The target is the UPF0213 protein MGAS10750_Spy1258 from Streptococcus pyogenes serotype M4: MTTKKAYMYVLECVDKTLYTGYTTDLKKRLATHNAGKGAKYTRYRLPVSLLYYEVFDSKEAAMSAEALFKKRKTRSQKLAYIATHQKEKKNH

The starting design is a minibinder of 86 residues: QNLMPLEEVERLVRRVLRKAAKAKSKAEIEAVVRAEVEKVPSFTEADLDRLILAKGPEIQDGYPSSLTDRVFDLMGEAAKEQAARQ

Modelled complex:
């Protein structure tokens, strides 16, 4: 029995817009996006870079986190959230 | 050439997203998308691509990417099938 980690992640696109998603394989998903085989949204905004991610014990938890991250947040609020949570992880 | 006005494409896509967000299954999402695209025979994959390029951030704001990605893919597929039927 194996526990497969899942990720909610945030990409910064070439036009500085943000894309949020979830995956069970972060490196593979980022490579897929940058190869132009990802979502239609990111295909028109390459290259993309990984800006932030959170780790979860299930795909369902990562999906829920993505939805909450996007709920009623402006771009500035999303960036502020990321800055706060990255500092907490670094200090831990 | 015979491109849908971008405003009309946006209205279609936003309507599909609103309905898809209320769907209770992946099968219902697909059914909603295909039904809505079928109502607009002039809609093409190129129209969708134009909208995503021009207004993608505004359109997907407020929805999970898992929903918008699925909807965009399904709309593209439906438009492609529609074009093949002539």
């Amino acid at each position: 029995m194996t526990t497969k980690k899942a990720y909610m992640y945030v990409l910064e696109c070439v036009d500085k817009t943000l894309y949020t998603g979830y995956t069970t394989d972060l490196k593979k998903r980022l490579a897929t996006h940058n190869a132009g085989k990802g979502a239609k949204y990111t295909r028109y905004r390459l290259p993309v870079s990984l800006l932030y991610y959170e780790v979860f014990d299930s795909k369902e938890a990562a999906m829920s986190a993505e939805a909450l991250f996007k709920k009623r947040k402006t771009r500035s609020q999303k960036l502020a959230y990321i800055a706060t949570h990255q500092k907490e992880k670094k200090n831990h | 050439q015979n491109l849908m006005p971008l405003e009309e494409v946006e209205r279609l896509v936003r309507r599909v997203l609103r309905k898809a967000a209320k769907a209770k299954s992946k099968a219902e999402i697909e059914a909603v998308v295909r039904a809505e695209v079928e109502k607009v025979p002039s809609f093409t994959e190129a129209d969708l691509d134009r909208l995503i390029l021009a207004k993608g951030p505004e359109i997907q704001d407020g929805y999970p990417s898992s929903l918008t990605d699925r909807v965009f893919d399904l709309m593209g597929e439906a438009a492609k099938e529609q074009a093949a039927r002539q």

The site includes the target's strand residues Thr17 to Tyr22, a stretch from Gly38 to Arg45 rich in tyrosines and basic residues, and the helical residues Arg29, Glu66, Lys70 and Lys78. The binder meets it with its third and fourth helices and the loop between them. All structures and binding effects here are predictions, and none of these binders has been made or tested.

Each variant is compared with the parent sequence, the best design up to that point. The first changes the binder's Tyr63 to Asp and is predicted to be harmful. This loop residue hydrogen-bonds through its backbone to the target's Lys70. Aspartate has the same backbone, yet the variant finds no reliable placement on the target. Its short, charged side chain may disturb the loop.

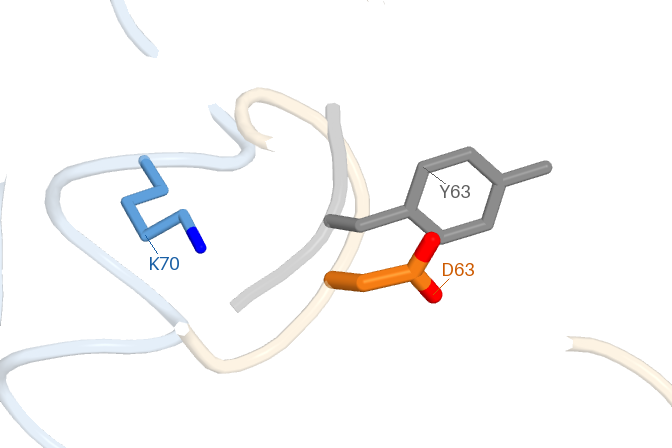
Tyr63 to Asp beside the target's Lys70, with the old side chain gray, the new one orange and target residues blue, as in all the close-ups. In every panel, a dashed line is a polar contact in that particular model; some don't hold up in repeat predictions, and the text doesn't count them.

Changing the same Tyr63 to Gln is predicted to be harmless. The backbone bond to the target's Lys70 survives, so the aromatic ring appears dispensable. With no gain, the parent sequence keeps tyrosine.

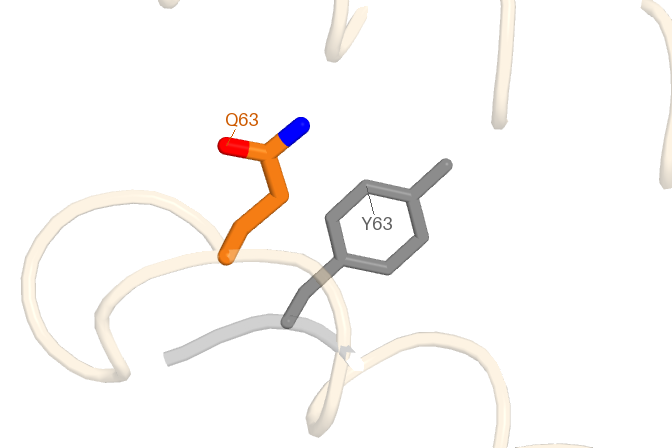
Tyr63 to Gln, with no target residue near enough to be drawn.

With Ser65 to Glu, computed binding goes down. At the start of the binder's fourth helix, Ser65 rests against the target's Tyr19 and hydrogen-bonds to Lys70 and the backbone of Thr20, while its own backbone bonds to Glu66. The variant's placement is uncertain. Glutamate may be too long for this space, and would bring its charge near that of Glu66.

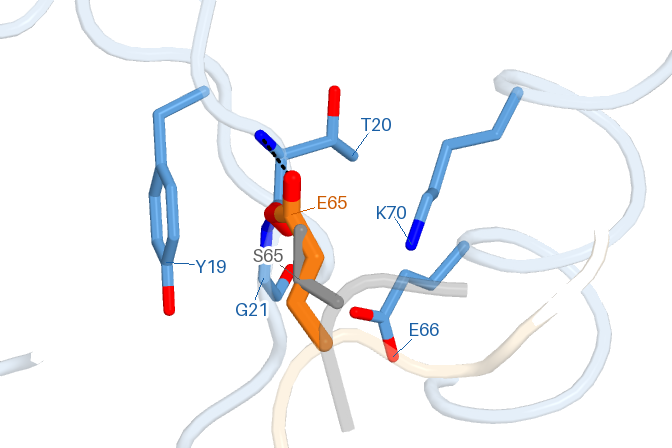
Ser65 to Glu with the target's Tyr19, Thr20, Gly21, Glu66 and Lys70.

Asp61 to Glu, in the binder's third helix, ranks about the same. The aspartate forms a salt bridge with the target's Lys78, whereas the longer glutamate only grazes Lys70 and Lys73. That bridge seems nonessential, at least while an acid remains among these lysines. Asp61 stays.

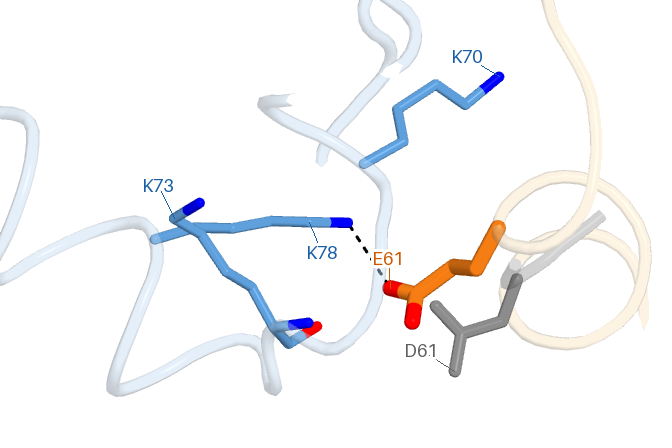
Asp61 to Glu with the target's Lys70, Lys73 and Lys78.

The predicted effect of Pro57 to Ile is strongly negative. The proline, also in the third helix, nestles against the target's Thr17, Tyr41 and Arg45, and without it no dependable complex emerges. Isoleucine is nonpolar too, so the likely issue is shape: proline's compact ring both fits this surface and constrains the binder's backbone.

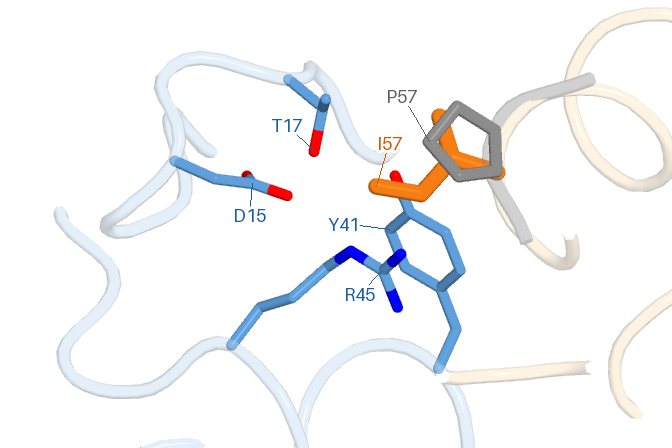
Pro57 to Ile, laid onto the parent's pose, with the target's Asp15, Thr17, Tyr41 and Arg45.

Asp69 to Pro is expected to hurt. From the binder's fourth helix, Asp69 hydrogen-bonds to the target's Tyr19 and lies against both that residue and Ala39. The variant has no well-defined binding position. Proline removes the carboxylate and the amide hydrogen a helix normally uses, and either loss could be responsible.

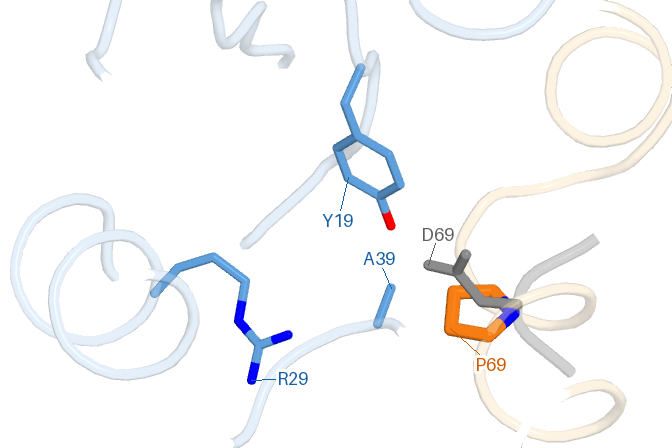
Asp69 to Pro with the target's Tyr19, Arg29 and Ala39.

Leu53 to Asp, in the binder's third helix, leaves computed binding essentially unchanged. Leucine's contact with the target's Tyr44 disappears, but the backbone hydrogen bond to Arg45 remains, suggesting that this side chain matters little. Elsewhere, the binder's Gln60 gains contact with the target's Tyr19, while Ser65 loses its contacts with Tyr19 and Thr20. The substitution is not carried forward.

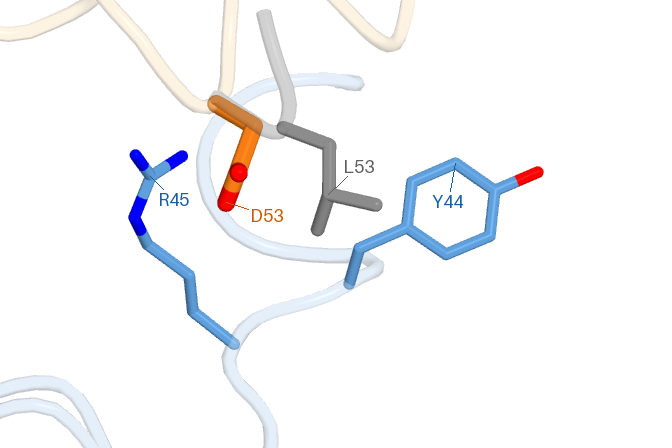
Leu53 to Asp with the target's Tyr44 and Arg45.

The variant with Ser65 to Trp ranks far worse. Serine's close contacts with the target's Tyr19, Thr20, Glu66 and Lys70 give way to an unresolved binding arrangement. Since a large neutral residue is unfavorable as well as glutamate, crowding is a more economical explanation than charge alone.

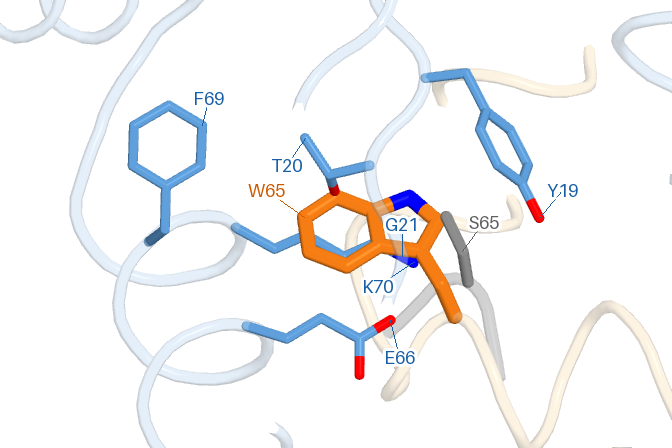
Ser65 to Trp with the target's Tyr19, Thr20, Gly21, Glu66, Phe69 and Lys70.

Ile52 to Lys is predicted to be very harmful. This third-helix isoleucine sits against the target's Lys40, Tyr41 and Tyr44, and its backbone hydrogen-bonds to Arg45. Tyrosine rings and the carbon chain of a lysine make a good seat for a hydrophobic group. The variant cannot be placed reliably, probably because it gives up that fit and adds a positive charge to an already basic patch.

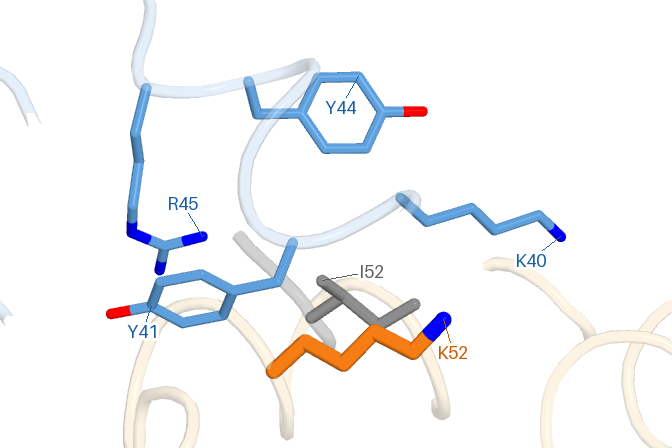
Ile52 to Lys with the target's Lys40, Tyr41, Tyr44 and Arg45.

Computed binding falls with Pro64 to Gly. The proline, in the binder's loop, only brushes the target's Glu66 and Lys70, so lost contact hardly explains why the variant's placement becomes doubtful. More plausibly, flexible glycine loosens the loop that positions Ser65.

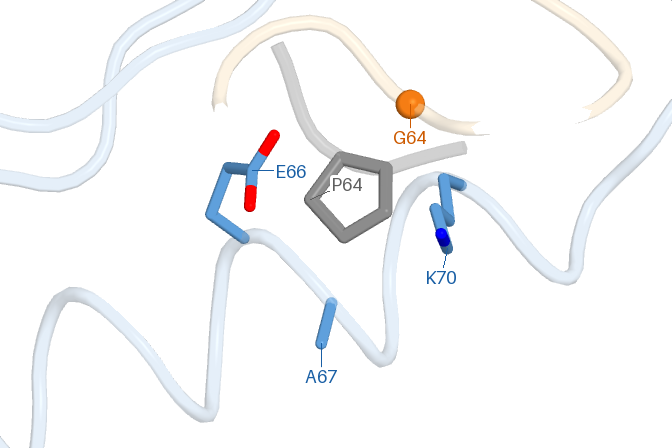
Pro64 to Gly with the target's Glu66, Ala67 and Lys70.

Ser65 to Pro is expected to hurt severely, and it yields no trustworthy complex. Proline is fairly small, so bulk cannot be the whole story at this position. It lacks serine's hydroxyl and backbone amide hydrogen, which would prevent it from reproducing the hydrogen bonds to the target's Thr20, Glu66 and Lys70.

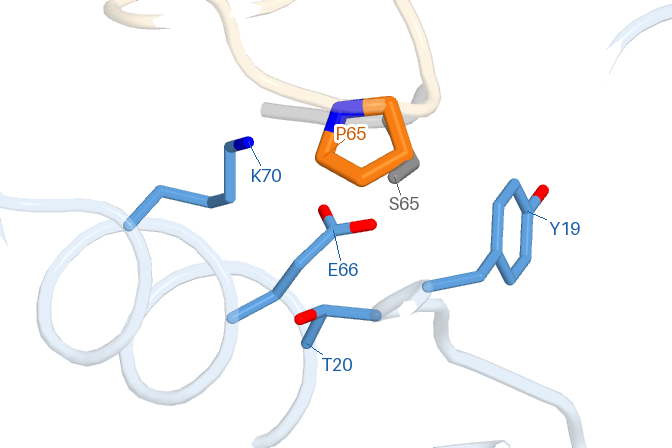
Ser65 to Pro with the target's Tyr19, Thr20, Glu66 and Lys70.

Pro64 to Lys ranks worse. In place of proline's light touch on the target's Glu66 and Lys70, lysine might pair with the glutamate, but no settled binding position appears. Glycine and lysine both lack proline's backbone restraint, which supports the inference that this residue shapes the binder's loop.

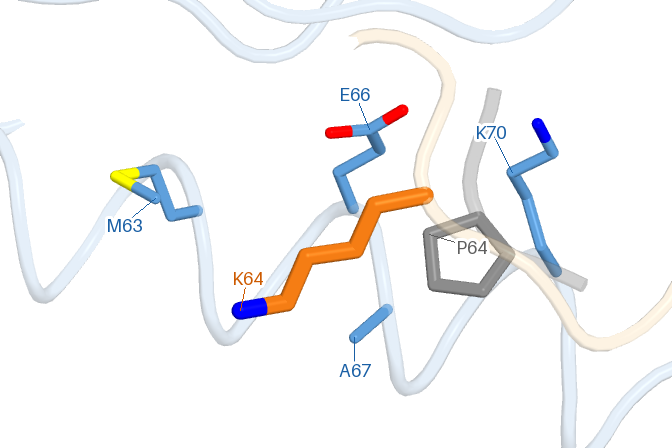
Pro64 to Lys with the target's Met63, Glu66, Ala67 and Lys70.

Gln60 to His, in the binder's third helix, is predicted to be helpful. Glutamine lies against the target's Tyr41 alone. Histidine keeps that contact, reaches Tyr19, hydrogen-bonds to the backbone of Thr20 and uses its own backbone to bond to Lys70. Its flat, polar ring seems well suited to a place that offers both tyrosines and an available backbone group. The binder's Ser65 gives up its contacts with Tyr19 and Thr20 as histidine takes them over. This variant becomes the parent sequence.

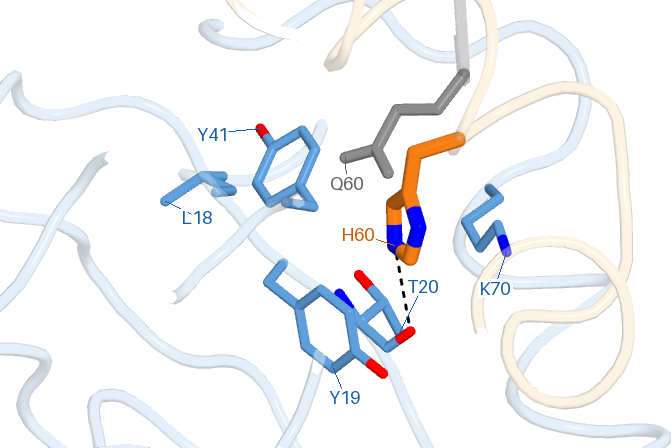
Gln60 to His with the target's Leu18, Tyr19, Thr20, Tyr41 and Lys70.

For Glu45 to Lys, the predicted effect is negative. In the binder's third helix, Glu45 forms a salt bridge with the target's Lys40. The substitution leaves two positive charges close together, so an attraction presumably becomes a repulsion.

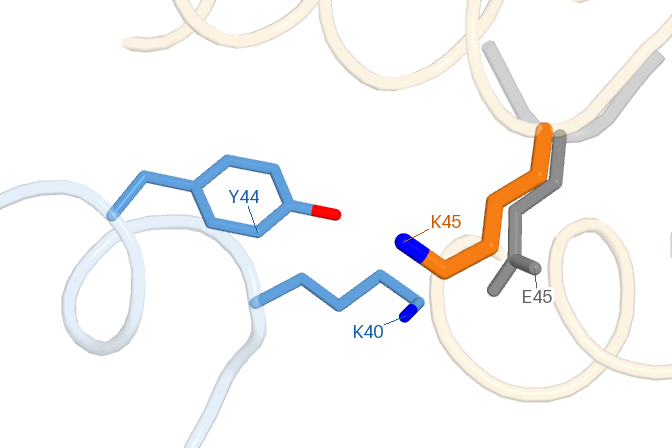
Glu45 to Lys with the target's Lys40 and Tyr44.

With Thr68 to Glu, in the binder's fourth helix, computed binding goes up. Threonine has no consistent contact with the target, and glutamate just reaches Tyr19 and Tyr41. The binder's His60 also comes to rest against the target's Lys70, while Asp69 loses its nonpolar contact with Tyr19. These small shifts do not clearly explain the gain, although an added acid may suit such a basic site. Glu68 joins His60 in the parent sequence.

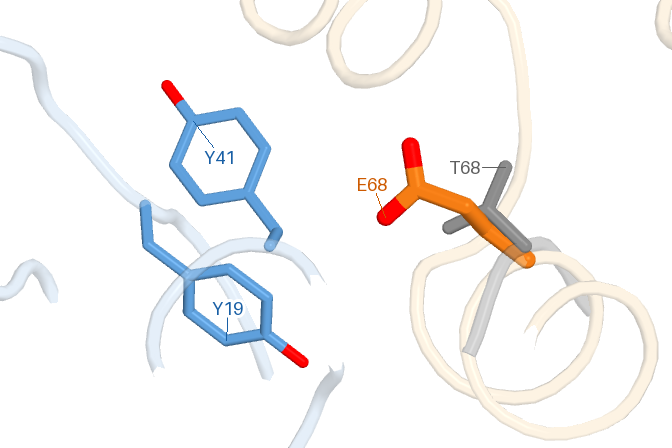
Thr68 to Glu with the target's Tyr19 and Tyr41.

Ser65 to Arg ranks far worse. In the current parent, the binder's serine bonds to the target's Glu66 through both its side chain and its backbone. Arginine could in principle pair with that acid, but the variant finds no convincing position. Together with glutamate, tryptophan and proline, it points to a need for a small residue that can make short-range hydrogen bonds.

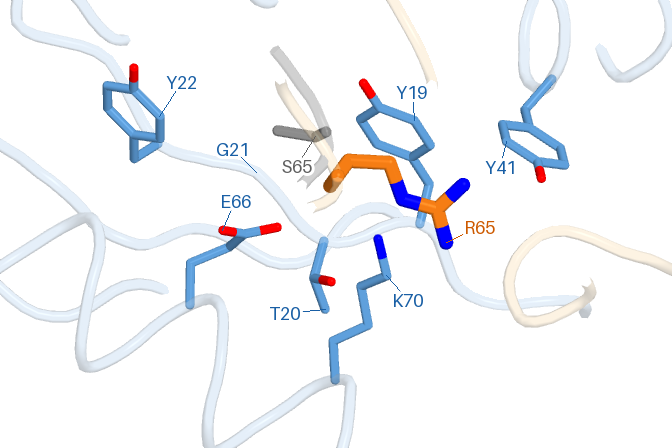
Ser65 to Arg with the target's Tyr19, Thr20, Gly21, Tyr22, Tyr41, Glu66 and Lys70.

Glu30 to Lys is predicted to be harmless, and is not retained. Neither residue at this position in the binder's second helix makes lasting contact with the target. The contrast with position 45 suggests that a charge reversal matters mainly when it faces the site.

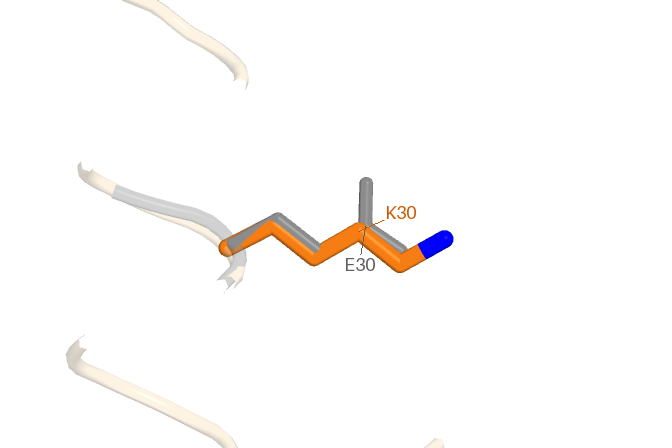
Glu30 to Lys, with no target residue within drawing range.

Computed binding drops sharply with Arg70 to Phe, in the binder's fourth helix. Neither side chain touches the target steadily, yet the binder shifts position and its Phe72 loses contact with the target's Lys40. The effect appears indirect. The arginine may help maintain the binder's own structure, though the interface contacts cannot establish this.

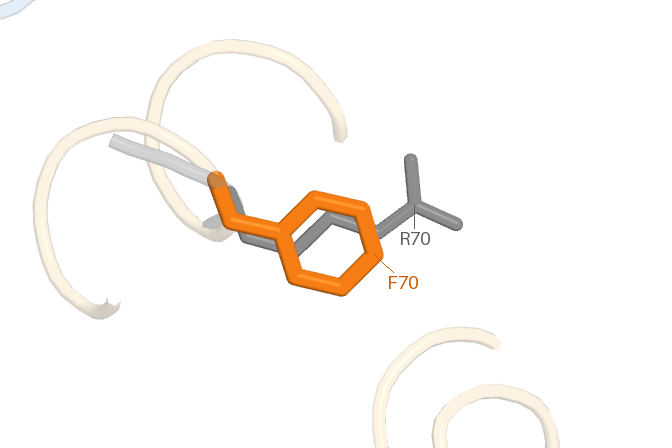
Arg70 to Phe, with the parent binder laid onto the new pose and no target residue close enough to draw.

Glu68 to Gln is expected to hurt. The binder loses this residue's faint contact with the target's Tyr19 and Tyr41. Glutamine is nearly the same size as glutamate but uncharged, so the advantage of glutamate over both it and threonine probably comes from the negative charge.

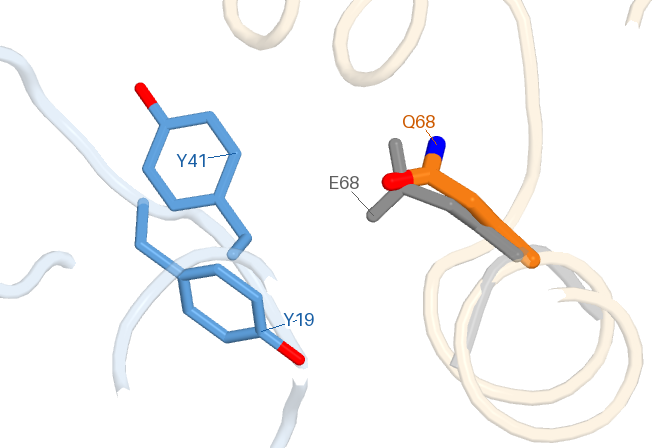
Glu68 to Gln with the target's Tyr19 and Tyr41.

The best design overall carries Gln60 to His and Thr68 to Glu, ranks far better than the start and has a confidently predicted interface: QNLMPLEEVERLVRRVLRKAAKAKSKAEIEAVVRAEVEKVPSFTEADLDRLILAKGPEIHDGYPSSLEDRVFDLMGEAAKEQAARQ

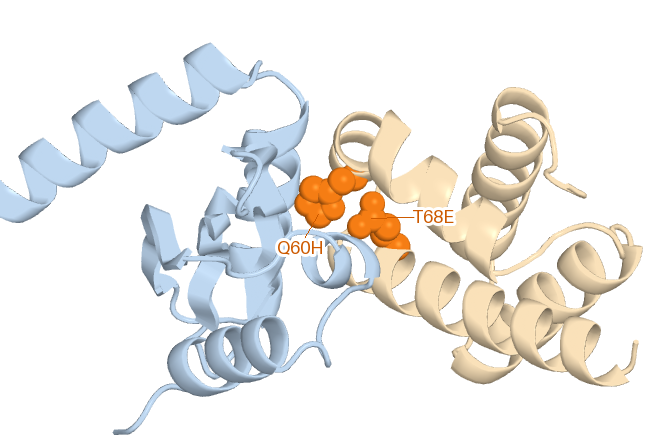
The whole final complex, with the target pale blue, the binder pale orange and the side chains that differ from the start as orange spheres.

For this target, the predictions favor a binder that fits closely against its tyrosines. Hydrophobic Ile52 lies on the target's Lys40 and Tyr44, and compact Pro57 on Thr17 and Tyr41. Histidine at binder position 60 contacts Tyr19 and Tyr41 while bonding to the backbone of Thr20. Position 65 favors a small hydrogen-bonding serine facing the target's Glu66, preceded by a proline that probably steadies the loop.

Around these contacts, the predictions favor acids on the binder: Glu45 opposite the target's Lys40, Glu68 near the tyrosines, and Asp69, which in the final model bonds to Tyr19 and pairs with Arg29. That model also pairs the binder's Asp73 with the target's Arg43 and sets Leu48 and Phe72 against Lys40, though no variant probes these three positions. Binder positions 30, 53, 61 and 63 each accept at least one alternative.

The changes to avoid in the binder, on these predictions, are lysine at 45 or 52, isoleucine at 57, aspartate at 63, loss of proline at 64, larger side chains at 65, proline at 65 or 69, neutralizing Glu68, and phenylalanine in place of Arg70.